# Fitting a minibinder to a Rap1a immunity protein domain

A lone tyrosine stands among the leucines, valines and scattered charges of this site. It belongs to the target, a Rap1a immunity protein domain-containing protein, which was paired with a 63-residue minibinder. Every structure and binding effect here was computed, not measured.

Target sequence: MQRNVPPSAAHAVTGLLMAAALSLASLAHAQTPAQTPAQTPAQPLSPTLSQAAPPVDPTFSAYSLAQTCKQKNDNVAQGQCVGAIRGIIHGYQYGVLFLGQRTALPANETQRVSLCLRNTQVSSIVDEFVADAAQVNEDSLRHTPAEVAVLGSVHMHHSCN

Starting binder: QSSGSRASRRRRRQSAILQKWKSFFRDVINVVLDVLIKSGEIPASERPALFRELPRAFGVEPQ

Folding the sequences together gives this model.
Amino acid sequence: MQRNVPPSAAHAVTGLLMAAALSLASLAHAQTPAQTPAQTPAQPLSPTLSQAAPPVDPTFSAYSLAQTCKQKNDNVAQGQCVGAIRGIIHGYQYGVLFLGQRTALPANETQRVSLCLRNTQVSSIVDEFVADAAQVNEDSLRHTPAEVAVLGSVHMHHSCN
Amino acid sequence: QSSGSRASRRRRRQSAILQKWKSFFRDVINVVLDVLIKSGEIPASERPALFRELPRAFGVEPQ
């Protein structure tokens, strides 16, 4: 409820971007059942939505994902790498599709945010991401969300221009 | 403006990819805001504040 001084619309925009980037895990449903009349104080709903958007999850940073993707001899790590990268890309592509369906975007704006991945193997995307991340200092990687890095790398190599 | 430092120039070069990543994500934020304003979900007057705050929340502020 943001009719007051704070940028009330920030919650709506943040929720949309966070839903596309973060909530692939479907976090929203975890909170509702706590309202049932069962008065068991097992639910610490305290700072429920205190998340003024923590800047980077250290377990899902550009650094941690790049390290996982480098584990070429570890089939579990490779699966985690490919799964994360595919999930990020697919969620983003649905987000762009959804935006275009809400309102007509000018063609140049659509083109600037679109990814052109026809005939592109995921293994190429992984290799490009790892190579790009290798050119960024480690501290910066640790402070960059994985999705920012993956989408940035894909856009660098597979933009629609 | 500590331009005399070789470490500063090297750091700037090494972050060129990082700045491209962040610049792309800022473009995405801009497109989302345009859609939400055109759809009436947020008032256009909120755009300047949101375009400052959202890049910060996603760690993609310019410099």

The binder's first helix lay across the site, with Trp21 and Phe24 making its broadest contacts. Each candidate was made from the incumbent, the best design so far, and compared with it.

## 1. Position 17

The first candidate put histidine in place of the binder's Ile17, which rested against target Gln135, Val136 and Met156. The mutation was predicted to be neutral, and the starting design remained the incumbent. Histidine kept Gln135 and Met156 and traded Val136 for Asp132, suggesting that this partly polar patch accepted either kind of side chain.

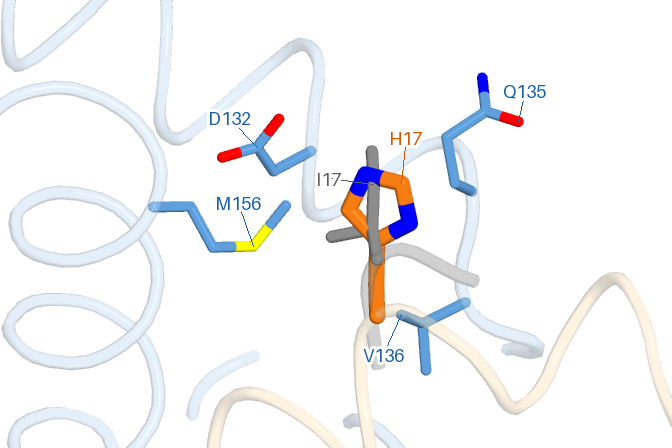
Histidine in place of Ile17 near target Asp132, Gln135, Val136 and Met156, with the old side chain gray, the new one orange and target residues blue. Each close-up shows one of several predicted models, with close polar atoms joined by dashes; the text goes by what most predictions agree on, which may be fewer bonds.

## 2. Position 31

Leucine went in place of the binder's Val31, a neighbor of target Val113. The prediction showed no real change. Leucine reached target Leu105 instead, while binder Val32 lost target Leu99 and Trp21 gained target Thr144. The exchanges probably canceled out.

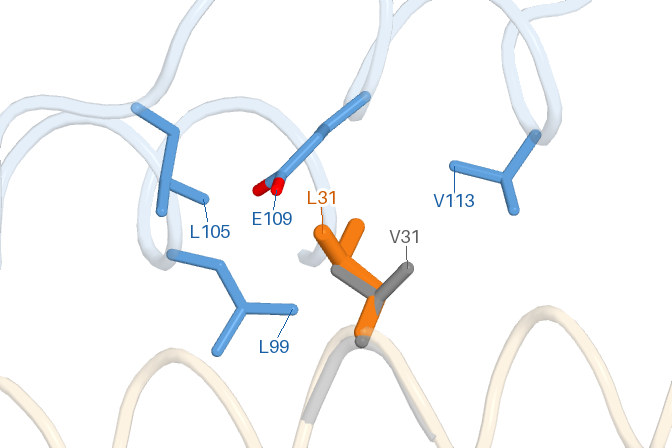
Leucine in place of Val31, with target Leu99, Leu105, Glu109 and Val113.

## 3. Positions 25 and 34

This candidate had leucine in place of Phe25, which touched target Val148, and threonine in place of Asp34, which sat near the like charge of target Glu109. It came out level in the prediction. Leucine still met Val148, and threonine grazed target Leu105. Removing the repulsion brought no evident reward, at least in this pairing.

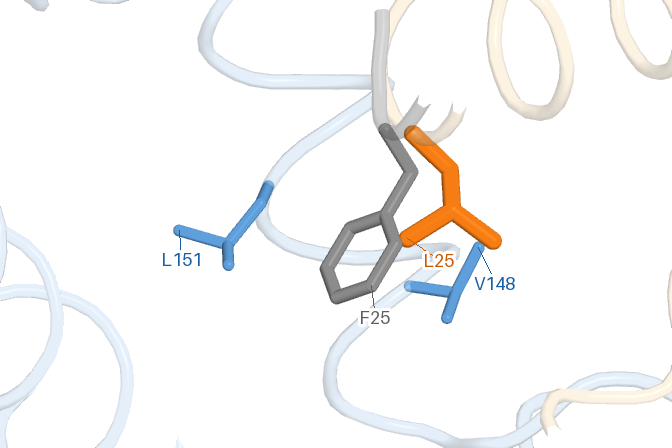
Leucine in place of Phe25, with target Val148 and Leu151.

## 4. Positions 21 and 39

Leucine in place of Trp21 came with threonine in place of Ser39. The tryptophan had nestled among target Asp132, Ala133, Val136, Leu141, Ala149 and Gly152, while the serine brushed Arg102. Together they were predicted to be neutral.

The binder shifted, bringing Leu21 to target Ser153 and Met156 and leaving Thr39 near Arg102 and Thr103. Binder Leu18 settled against target Val136 and Ser140, and Phe24 reached target Leu115, which may have offset the missing ring.

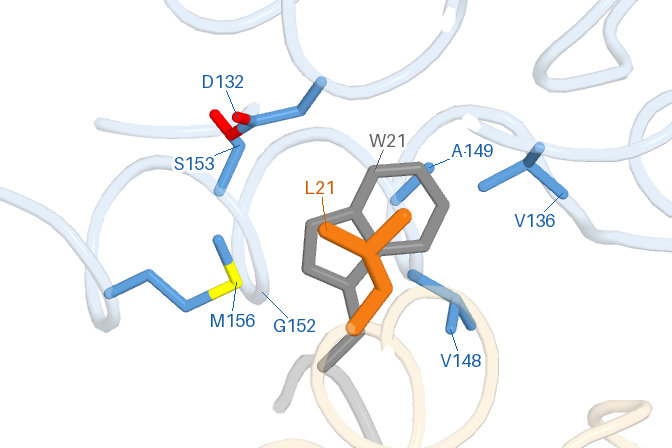
Leucine in place of Trp21, with target residues including Asp132, Val136, Ser153 and Met156.

## 5. Position 16

Arginine went in place of the binder's Ala16, which had no lasting contact with the target. The predicted effect was neutral. Arginine found no partner either, so its charge presumably faced solvent.

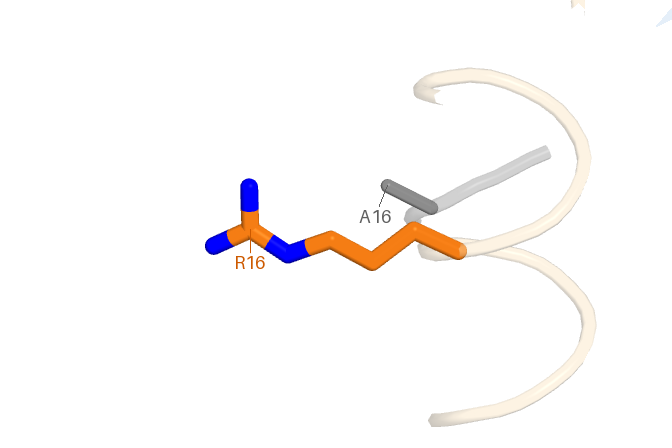
Arginine in place of Ala16, with no target residue close enough to draw.

## 6. Position 18

Next came lysine in place of the binder's Leu18, which lightly touched target Val136, Ser140 and Thr144. The candidate came out behind in the prediction and was dropped. Lysine hydrogen-bonded to Thr144, but binder Trp21 lost target Ala133 as it gained Thr144. One hydrogen bond may not have repaid the cost of bringing a charge beside this largely nonpolar pocket.

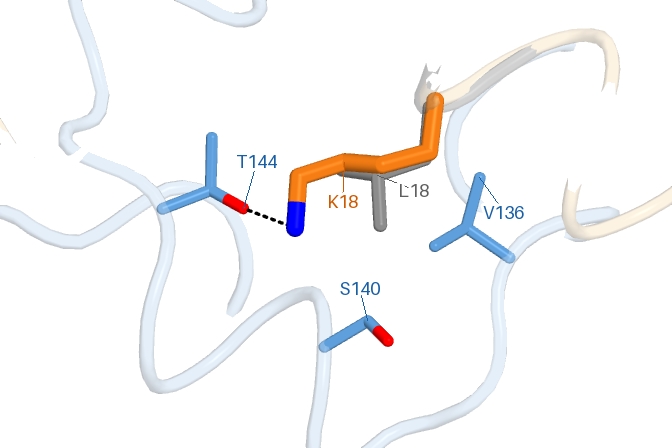
Lysine in place of Leu18, with target Val136, Ser140 and Thr144.

## 7. Position 30

Glutamate went in place of the binder's Asn30, which had no consistent target partner. This mutation was predicted to be beneficial, and the candidate became the incumbent.

Glu30 formed a salt bridge with target Arg112. Binder Asp27, about one helical turn away, also met that arginine, and Asp34 no longer sat close to target Glu109. Glutamate's extra reach and negative charge probably engaged a positive group that asparagine had left unused.

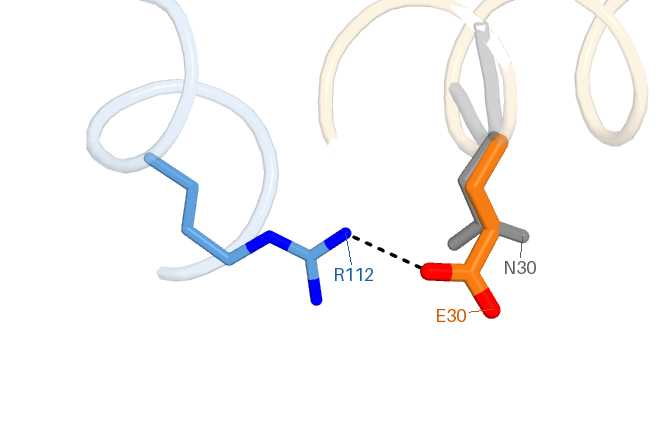
Glutamate in place of Asn30 beside target Arg112, with the old binder laid onto the new pose.

## 8. Position 18

Histidine was tried in place of the binder's Leu18, now resting against target Val136. The prediction put it level with the Glu30 incumbent, which stayed. In a shifted pose, histidine touched Val136 and Ser140 and hydrogen-bonded to Thr144. Lysine had also bonded to Thr144, so histidine's milder result may have reflected its mostly uncharged ring, though the incumbents differed.

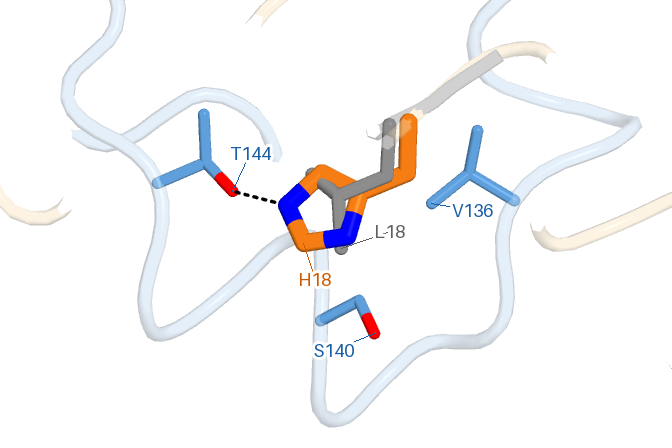
Histidine in place of Leu18, with target Val136, Ser140 and Thr144.

## 9. Position 28

This candidate carried proline in place of the binder's Val28, which leaned on target Tyr92 from within the first helix. It was predicted to be strongly deleterious. Proline still touched Tyr92 and also reached Val113, but the pose moved. The likely trouble was the backbone: proline cannot donate the hydrogen bond a helix needs, and tends to kink it.

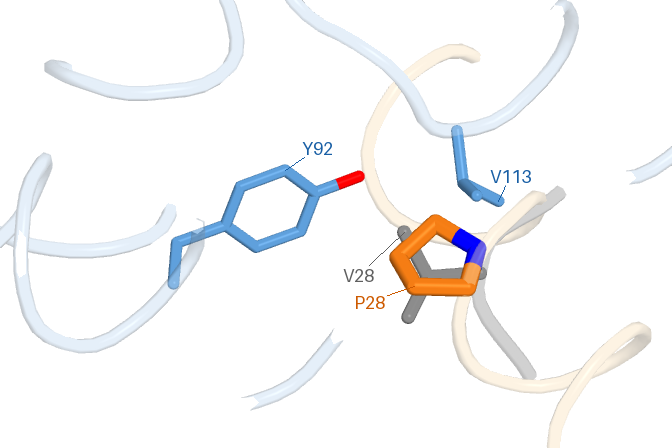
Proline in place of Val28 near target Tyr92 and Val113, with the old binder laid onto the new pose.

## 10. Position 41

Leucine went in place of Glu41, a binder loop residue salt-bridged to target Arg102. The candidate came out neither ahead nor behind in the prediction. Leucine only skimmed the arginine, so the bridge apparently contributed little, perhaps because water competes well for exposed charges.

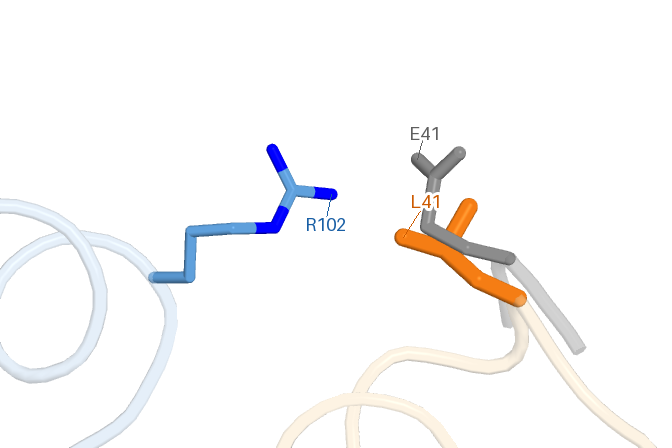
Leucine in place of Glu41, with target Arg102.

## 11. Positions 36 and 57

Phenylalanine went in place of both Leu36, which had no regular target contact, and Ala57, which grazed target Pro54 from the binder's second helix. The pair was predicted to be neutral. Phe36 lay against target Arg102, while Phe57 only brushed target Ala52 and Ala53. Neither ring seemed to find a pocket that rewarded its bulk.

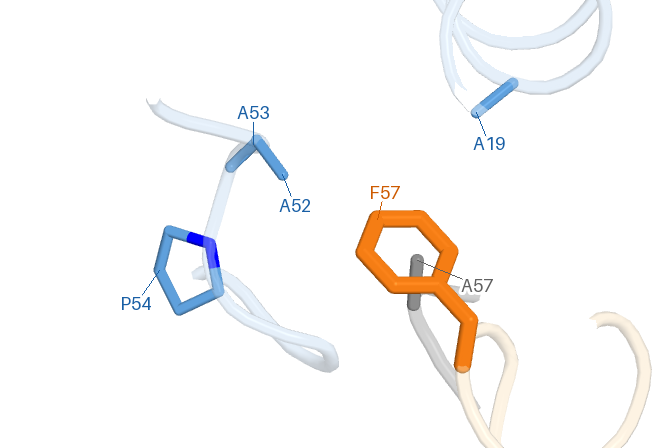
Phenylalanine in place of Ala57, with target Ala19, Ala52, Ala53 and Pro54.

## 12. Positions 3 and 59

Proline in place of Ser3 was paired with histidine in place of Gly59, in the binder's tail. Neither original residue held a contact with the target. The candidate came out ahead in the prediction and became the incumbent, carrying both mutations alongside Glu30.

Pro3 remained clear of the target. His59 hydrogen-bonded to the backbone of target Pro54 and lay against target Val56 and Pro145. A ring that can both bond and pack plausibly suited these loops, but the mutations were never separated, so neither could claim the gain alone.

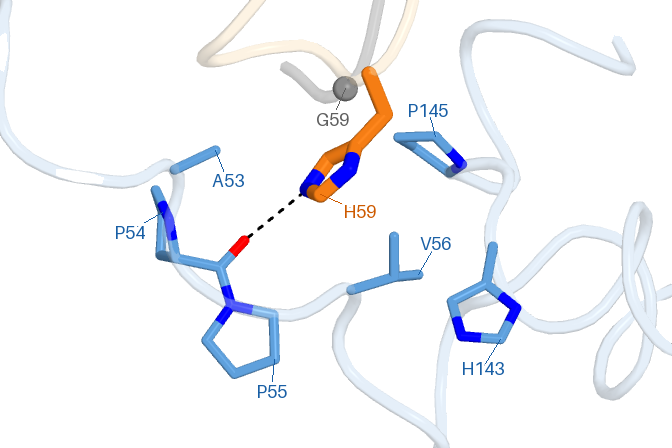
Histidine in place of Gly59, with target residues including Pro54, Val56 and Pro145.

## 13. Position 56

Methionine went in place of the binder's Arg56, which made glancing contact with target Ser50, Gln51 and Ala53. The candidate fell far behind in the prediction. Methionine touched target Ala52, and binder His59 lost its hydrogen bond and its contacts with target Val56 and Pro145. Arginine may have helped position the tail, a role its own light contacts did not reveal.

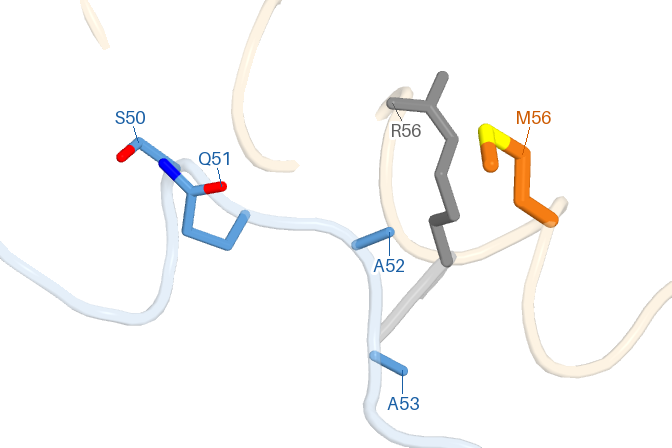
Methionine in place of Arg56, with target Ser50, Gln51, Ala52 and Ala53.

## 14. Position 39

Threonine in place of Ser39 returned, this time alone. The binder's serine had only skirted target Arg102. The mutation was predicted to be neutral. Threonine made fuller contact with the arginine, but an extra methyl group probably buried too little to matter.

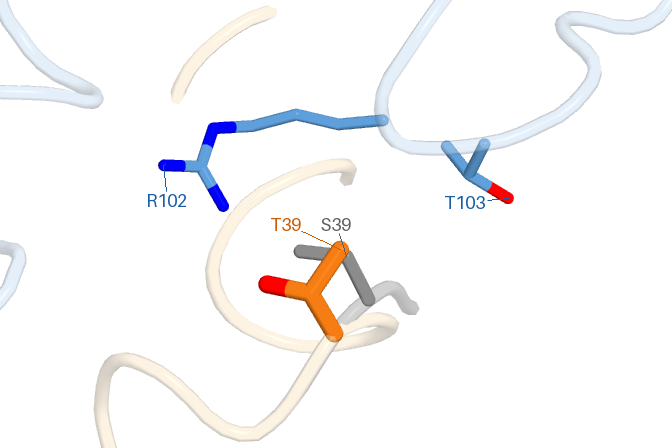
Threonine in place of Ser39, with target Arg102 and Thr103.

## 15. Positions 24 and 25

Glycine in place of Phe24 accompanied methionine in place of Phe25. The first ring had sat among target Tyr92, Val113, Leu151 and His155, and the second against Val148. The combination was predicted to be deleterious.

Gly24 held no contact, while Met25 kept Val148 and added Leu151. Emptying the Phe24 pocket with a residue that also weakens helices was the likelier cause, since leucine had been tolerated at position 25, but neither mutation was tested alone.

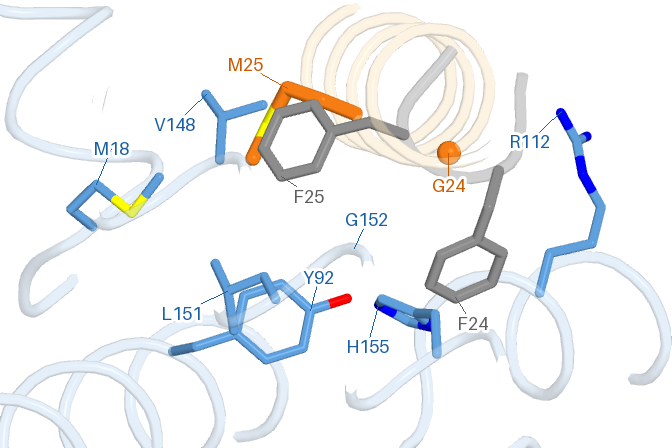
Glycine in place of Phe24 and methionine in place of Phe25, with target residues including Tyr92, Val148, Leu151 and His155.

## 16. Position 20

Arginine went in place of the binder's Lys20, which lay along target Met156. Predicted binding was essentially unchanged. Arginine kept that contact, presumably because both side chains offer a long hydrocarbon stem.

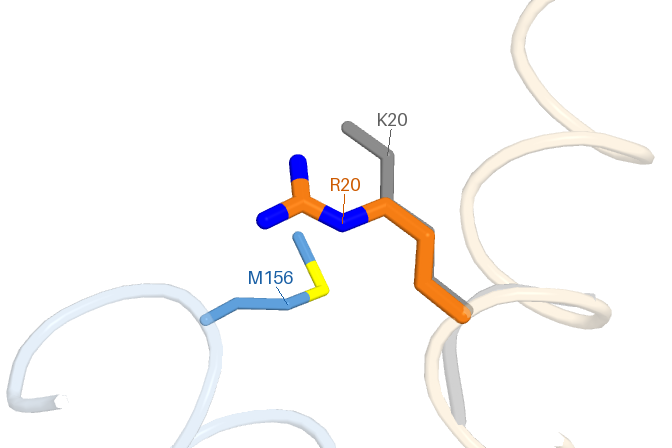
Arginine in place of Lys20, with target Met156.

## 17. Position 28

Phenylalanine went in place of the binder's Val28, the neighbor of target Tyr92. It drew level in the prediction, leaving the incumbent in place. The ring touched Tyr92 and Val113, just as proline had, which supported the idea that proline's problem lay in the backbone.

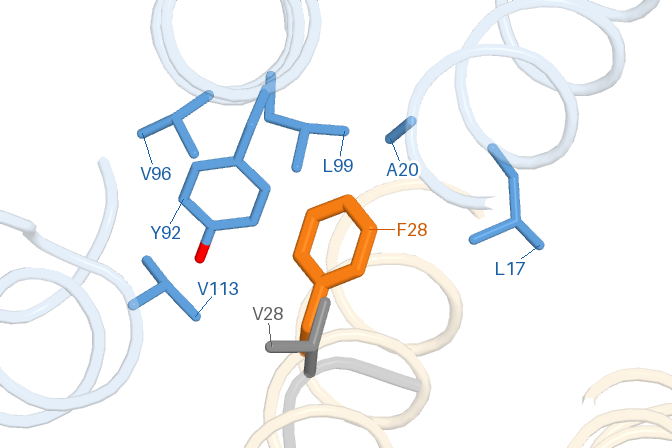
Phenylalanine in place of Val28, with target residues including Tyr92, Leu99 and Val113.

## What the target wants

The best design was candidate 12, which carried Pro3, Glu30 and His59. It came out ahead of the start in the prediction, with a confidently modelled interface.

Final binder: QSPGSRASRRRRRQSAILQKWKSFFRDVIEVVLDVLIKSGEIPASERPALFRELPRAFHVEPQ

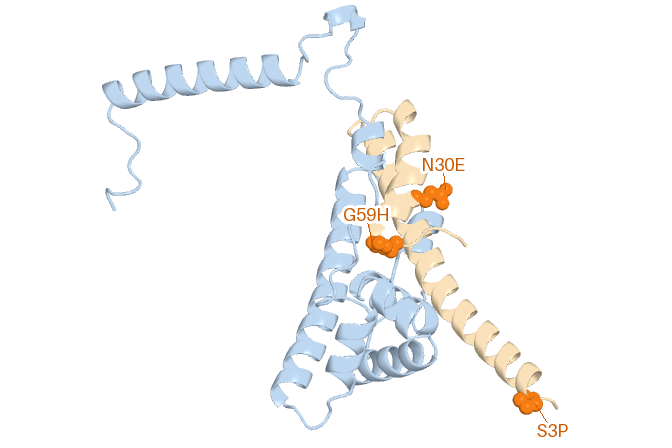
The final complex, with the target pale blue, the binder pale orange and side chains that differ from the start as orange spheres.

The predictions favored an unbroken helix with a nonpolar face. Binder Phe24 filled the pocket beside target Tyr92, Phe25 covered target Val148, and valines 28, 31, 32 and 35 continued the stripe toward target Leu99 and Thr103. Positions 25, 28 and 31 tolerated other hydrophobic side chains. Trp21 made the widest contact, although a candidate with leucine there held level in a shifted pose.

Beyond that face, the predictions favored an acid at binder position 30, which joined Asp27 in salt bridges to target Arg112. They also favored histidine at 59 against the target's loops, tested only together with Pro3, and keeping Arg56 nearby. The bridge to target Arg102 appeared dispensable, and the final design still had Asp34 near the like charge of target Glu109.

The binder changes to avoid, by these predictions, were proline at 28, methionine at 56, lysine at 18, and glycine at 24 paired with methionine at 25.